Researcher: A glutamate in one of the target's loops is ringed by nanobody side chains, some basic and some hydrophobic. The target is the DUF1893 domain-containing protein from Candidatus Bathyarchaeota archaeon.

Target sequence: MPRSYTWLMKVLEDEELELVIAKDNNIIYRGRGEGIRPLIDAIDTIGLNDLRGAILADRVVGLAASYLVTYAGFSEVHGLIVSRSAASFLESRGITLYWMEMVDAILDRSRSSLCPFEKLALKARSPREFYLTLRKQSIR

Starting nanobody: QVQLQESGGGLVQAGGSLRLSCVASGRTDILDKMVWFRQAPGKERKFVAAIRGSSTRYAESVKGRFTISRDNAKNTVHLQMNSLKPEDTAVYYCHSRERYTYYSYWGKGTQVTVSS

This is the structural model for those sequences.
């Protein structure tokens, strides 16, 4: 289903969130912030056992987010803005995707090159390697 | 880059009114919607009102009392706050995000204090 406005996307927009996570039709997490951090925070807070099979609604889904989605074991992603590379990757991993708008790439602030997290994701060999790289950088 | 600056806060008696302004400067053409949040001491930041184009949205606690509006020529968004209550006391923040990227912007906030 390429384009669909879902109930979880409506929650995301109505509450001005960056992401929302649901499991068994119950919202289990609400994330604010920017970049990839809200998703990293959700993984660290909730844990992989509780995230497995959950549904993610997220405002911007690039390759970086799709790697974390795969690592965490989400079954569905509902993205307002989804990159073509994220869509291709999620499809290759059998993760159901609903999206509102598809874009070629997630760019940096200058809009002349990829977002730094997207560049980092391109260098990673697997979702697990990507998550570990981010965790290493976020250990302050 | 983008900068947001709030103004118009102050001390007002319950039942009174205040008008907040948020001026955006820099590359404002890349911004999506403009949003007001507020944060009471010791509480989390909460949504107040948003405007995108002519479309507006309000938190239930402020519907009918607050009005968000936009002056496109001045890159300014206003929050008209009427029938103010002590529970409206908070720091009010202006917020916006870029539509197609991860980036977002916050103002420094303006204090609103409503006395009984």
């Amino acid at each position: 289903m390429p384009r669909s406005y879902t109930w979880l996307m409506k929650v995301l927009e109505d509450e001005e969130l960056e992401l929302v996570i649901a499991k068994d039709n119950n919202i289990i997490y609400r994330g604010r912030g920017e970049g990839i951090r809200p998703l990293i925070d959700a993984i660290d807070t909730i844990g992989l056992n509780d995230l497995r099979g959950a549904i993610l609604a997220d405002r911007v889904v690039g390759l970086a987010a799709s790697y974390l989605v795969t690592y965490a074991g989400f079954s569905e992603v509902h993205g307002l803005i989804v990159s073509r590379s994220a869509a291709s990757f999620l499809e290759s991993r059998g993760i159901t995707l609903y999206w509102m708008e598809m874009v070629d790439a997630i760019l940096d602030r200058s809009r002349s090159s990829l977002c730094p997290f997207e560049k980092l994701a391109l260098k990673a060999r697997s979702p697990r390697e990507f998550y570990l790289t981010l965790r290493k950088q976020s250990i302050r | 880059q983008v900068q947001l600056q709030e103004s118009g806060g102050g001390l007002v008696q319950a039942g009174g009114s205040l008008r907040l302004s948020c001026v955006a400067s820099g590359r404002t053409d890349i911004l999506d919607k403009m949003v007001w949040f507020r944060q009471a001491p010791g509480k989390e930041r909460k949504f107040v009102a948003a405007i995108r184009g002519s479309s507006t949205r309000y938190a239930e606690s402020v519907k009918g009392r607050f009005t968000i509006s936009r002056d496109n020529a001045k890159n300014t968004v206003h929050l008209q706050m009427n029938s103010l209550k002590p529970e409206d006391t908070a720091v009010y923040y202006c917020h916006s995000r870029e539509r197609y990227t991860y980036y977002s912007y916050w103002g420094k906030g303006t204090q609103v204090t409503v006395s009984s």

Modeller: That glutamate is E16, with numbering sequential along each chain. The binder's K33, R57 and R97 form salt bridges with it, while V35 and F47 lie against it. Every structure and binding effect here is inferred by computation, not observed.

Researcher: What about R99P/S104R, in CDR3? R99 pairs with target E101 and bonds through its backbone to target R59. S104 hydrogen-bonds to target E34.

Modeller: The calculation favors the pair, which becomes the incumbent. P99 only grazes target I81, but R104 keeps the backbone bond to E34 and takes over a salt bridge to target E18 from binder R97. Binder F37 also gains contact with target E16, and binder E44 pairs with target R32. Arginine plausibly suits this acidic patch, though neither change is isolated.

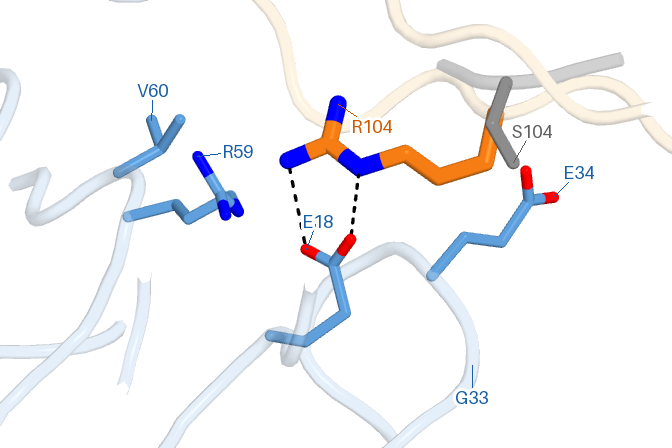
S104R beside target E18, E34 and R59, with the old side chain gray, the new one orange and target residues blue. Dashes in these pictures mark polar contacts in a single prediction; a bond that most other predictions lack is treated as absent in the text.

Researcher: And R97S? This CDR3 arginine pairs with target E16, but also presses against the like-charged target R59.

Modeller: The variant is predicted to bind much more weakly. S97 makes no lasting target contact. Reaching E16 seems to matter more than relieving any repulsion from R59.

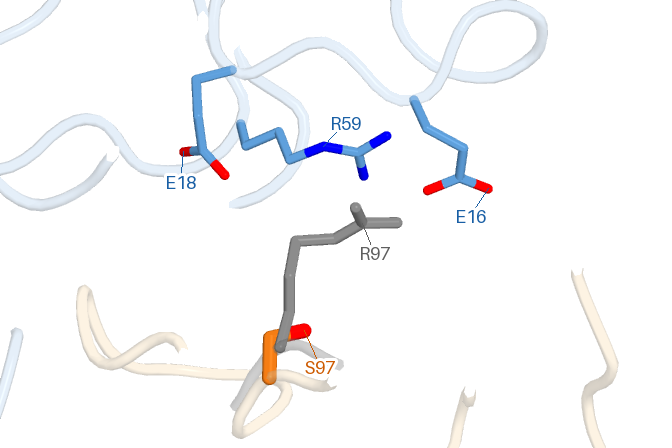
R97S with target E16, E18 and R59.

Researcher: How does R104N fare? The arginine lies along target E18 and E34, forming a salt bridge with E18.

Modeller: It is a predicted loss. N104 hydrogen-bonds to E18 and the backbone of target G33, and binder R97 resumes pairing with E18. A short neutral amide apparently cannot replace arginine's charge and length.

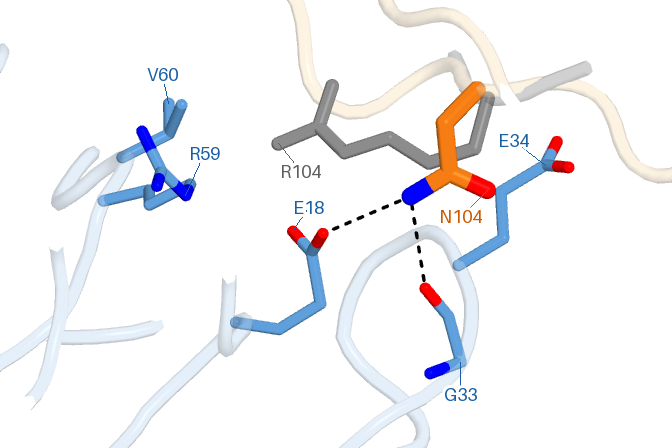
R104N with target E18, G33 and E34.

Researcher: What of Y100I/T101G, in CDR3? Y100 rests on target I81, E101 and V103 and hydrogen-bonds to E101. T101 only brushes the target around V60 and I106.

Modeller: The calculation strongly disfavors it and finds no reliable placement for the nanobody. Isoleucine lacks the ring and hydroxyl, and glycine may loosen the loop, so either could be responsible.

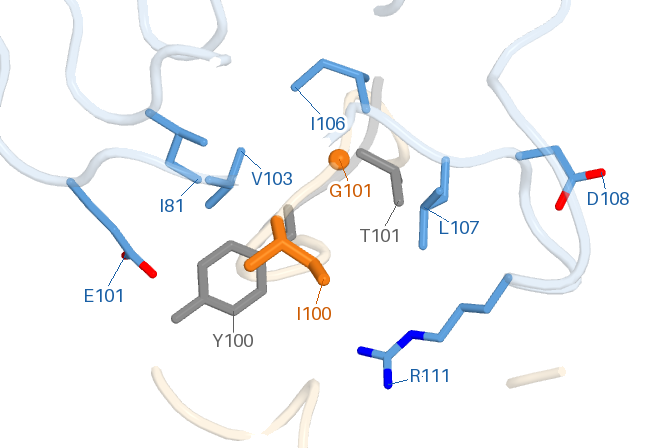
Y100I/T101G with target I81, E101, V103 and I106.

Researcher: And P99K/Y105R? P99 lightly touches target I81, and Y105, at the end of CDR3, lightly touches target R109.

Modeller: That gives a large predicted loss, with the binding mode uncertain. Such faint contacts don't explain it. Proline may help shape the loop, or the new arginine may be repelled by R109.

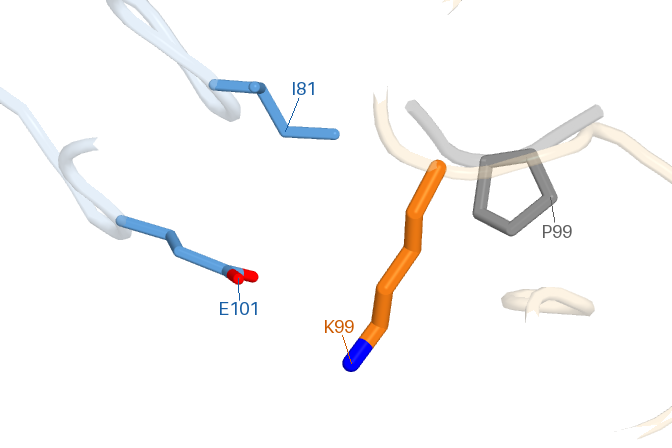
P99K with target I81 and E101.

Researcher: Take R57Y/Y102T. R57, in CDR2, pairs with target E16 and bonds to the backbones of target E13 and D14. Y102, in CDR3, lies against target G35, V60, I106 and C115, with hydrogen bonds to the backbones of target G35 and G62.

Modeller: Predicted binding is far weaker, and no dependable complex emerges. Tyrosine cannot supply the charge of R57, and threonine offers little hydrophobic surface, but their effects cannot be separated.

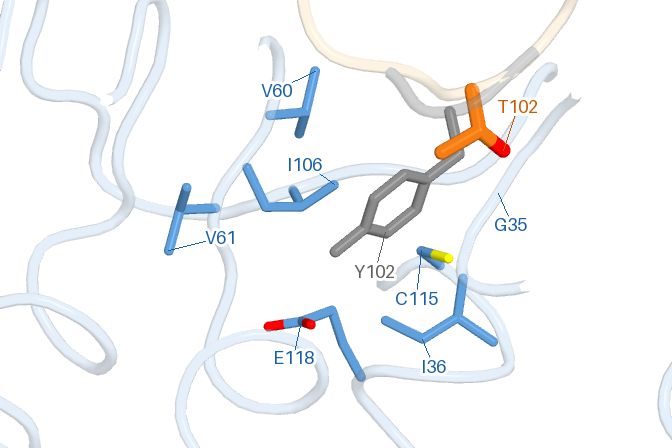
Y102T with target G35, V60, I106 and C115.

Researcher: How about V35L/Y102L? Binder V35, in CDR1, touches target E16, and Y102 fills that same spot by target G35 and V60.

Modeller: This is a predicted gain, and both leucines carry forward. L35 still touches E16. L102 keeps the backbone bond to G35 and contact with G35 and V60, giving up the tyrosine's other partners. Binder R97 adds a bond to the E16 backbone and regains target E18. The leucines may seat the nanobody better, though neither earns the credit alone.

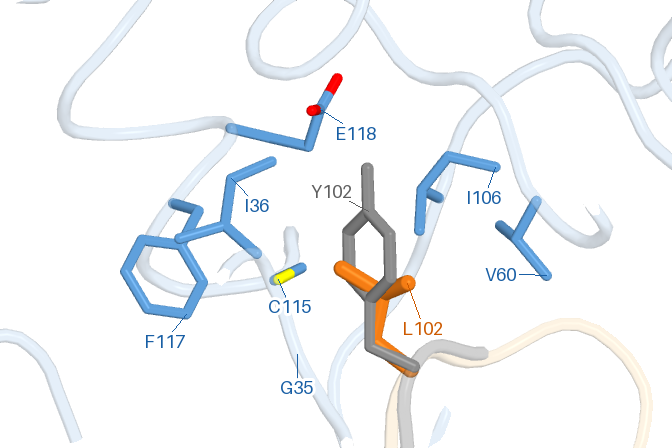
Y102L with target G35, V60, I106 and C115.

Researcher: What happens with E98Q/R104S? E98, in CDR3, lies against target R109, while R104 engages target E18 and E34.

Modeller: The pair is heavily disfavored by the calculation. Q98 bonds to the backbone of R109, but S104 retains only a hydrogen bond to E34. The missing E18 salt bridge is a likely cause, as with asparagine.

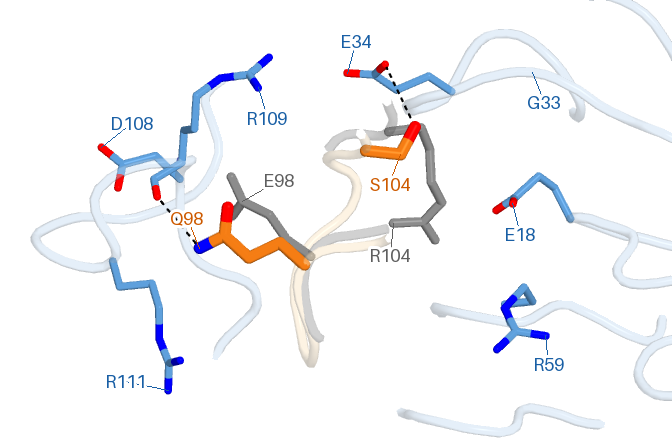
E98Q/R104S with target E18, E34 and R109.

Researcher: And E98Q alone? The glutamate touches target R109 without forming a salt bridge.

Modeller: This variant is predicted to bind more tightly and becomes the incumbent. Q98 stays against R109 and hydrogen-bonds to its backbone. An amide can donate a hydrogen bond where a carboxylate cannot, which may explain the gain. It also points to R104S as the cause of the previous loss.

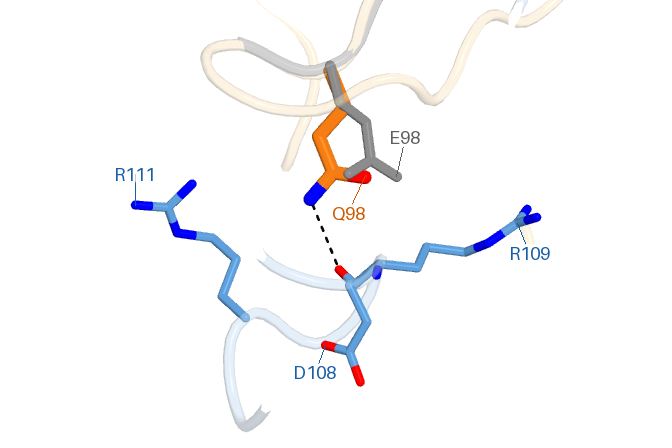
E98Q with target D108, R109 and R111.

Researcher: What about R57S/R104S? R57 contacts target E13, D14 and E16, and R104 contacts target E18 and E34.

Modeller: The predicted loss is large, and the nanobody has no well-defined position. Both changes remove a positive charge facing acidic residues. Since R104S is already costly, this says little about position 57 itself.

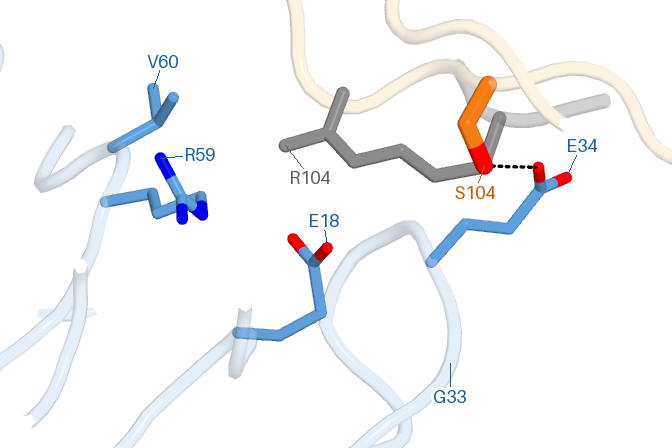
R104S with target E18, G33 and E34.

Researcher: And Y100F/T101I? Y100 covers target I81 and V103, bonding to target E101, while T101 skims target V60, L107, D108 and R111.

Modeller: The calculation disfavors it by a wide margin and yields no trustworthy geometry. Keeping the ring is not enough in this pair. The lost hydroxyl may matter, or isoleucine may fit poorly beside the charged loop.

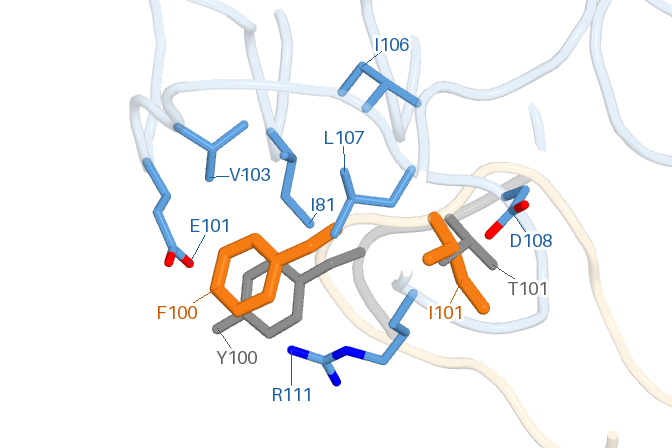
Y100F/T101I with target I81, E101, D108 and R111.

Researcher: How does R97K compare? R97 now pairs with target E16 and E18, bonds to the E16 backbone and lies against target R59.

Modeller: Binding is predicted to be weaker. K97 keeps E18 and R59 but loses E16. Arginine's longer, forked side chain probably spans both glutamates in a way lysine cannot.

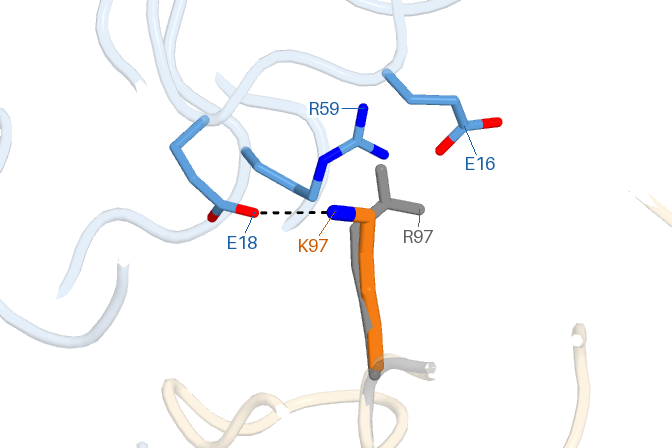
R97K with target E16, E18 and R59.

Researcher: Consider Y103F/Y105S. Y103, in CDR3, sits against target D108 and R109, and Y105 just reaches R109.

Modeller: A large predicted loss follows. F103 keeps R109 but loses D108, and S105 has no stable contact. Binder R104 loses its backbone bond to target E34, and binder K33 comes close to the like-charged target R59. The tyrosines may help position CDR3, though either change could account for this.

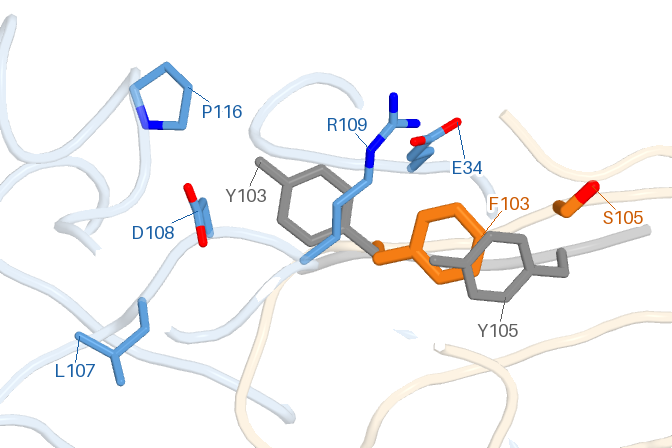
Y103F/Y105S with target E34, D108 and R109.

Researcher: And R97Y, replacing the arginine that joins target E16 and E18 beside target R59?

Modeller: It is predicted to bind far more weakly. Y97 merely brushes R59 and engages neither glutamate. Serine, lysine and tyrosine all lose E16, and the neutral ones fare worst, suggesting that both charge and shape count.

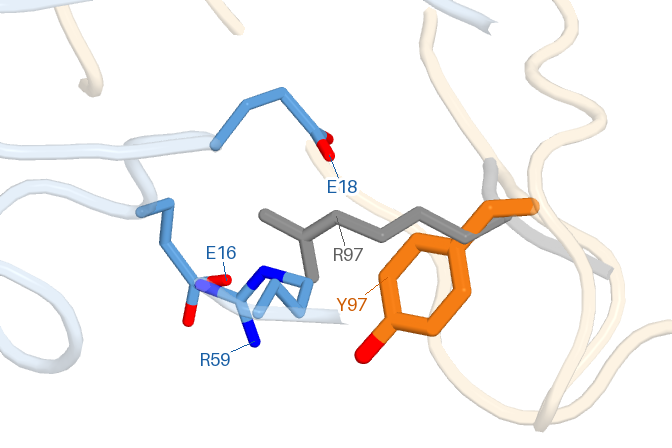
R97Y with target E16, E18 and R59.

Researcher: What about L102Y/R104S? L102 lies on target G35 and V60, bonding to the G35 backbone, and R104 engages target E18 and E34.

Modeller: The calculation strongly disfavors this variant. Y102 reaches further, to target I36, G62, I106, C115 and E118, while S104 only hydrogen-bonds to E34. The broader tyrosine contact apparently cannot make up for losing the arginine.

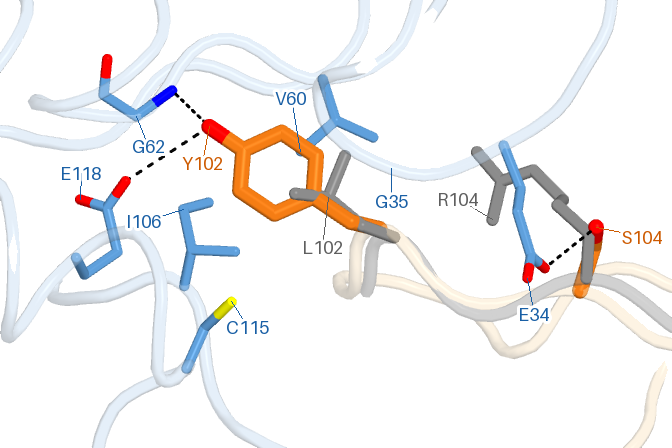
L102Y/R104S with target E34, G35, V60, I106 and E118.

Researcher: Which design comes out best overall?

Modeller: The incumbent, carrying V35L/E98Q/R99P/Y102L/S104R. It is predicted to bind much more tightly than the start, with a confidently modelled interface.

Final nanobody: QVQLQESGGGLVQAGGSLRLSCVASGRTDILDKMLWFRQAPGKERKFVAAIRGSSTRYAESVKGRFTISRDNAKNTVHLQMNSLKPEDTAVYYCHSRQPYTLYRYWGKGTQVTVSS

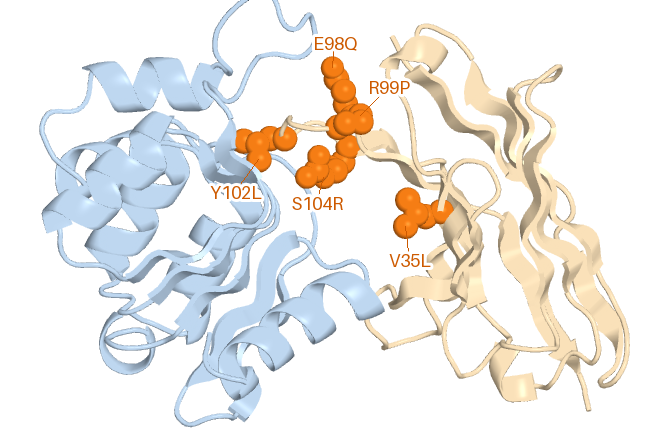
The final complex, with the target pale blue, the binder pale orange and side chains that differ from the start as orange spheres.

Researcher: So what does this target want from a binder?

Modeller: The predictions favor arginines facing its acidic residues: binder R97 across target E16 and E18, and binder R104 along target E18 and E34. Binder K33 and R57 also pair with E16, and binder L35, F37 and F47 enclose it, though their separate contributions are unresolved. The predictions also favor glutamine at binder position 98, to bond with the target R109 backbone.

With evidence only from paired changes, they support binder P99, a hydrophobic L102 against target G35 and V60, Y100 bonding to target E101, and Y103 against target D108 and R109. They argue against short or neutral replacements for R97 and R104, against even lysine at 97, and against the paired substitutions tried at binder Y100/T101 and Y103/Y105.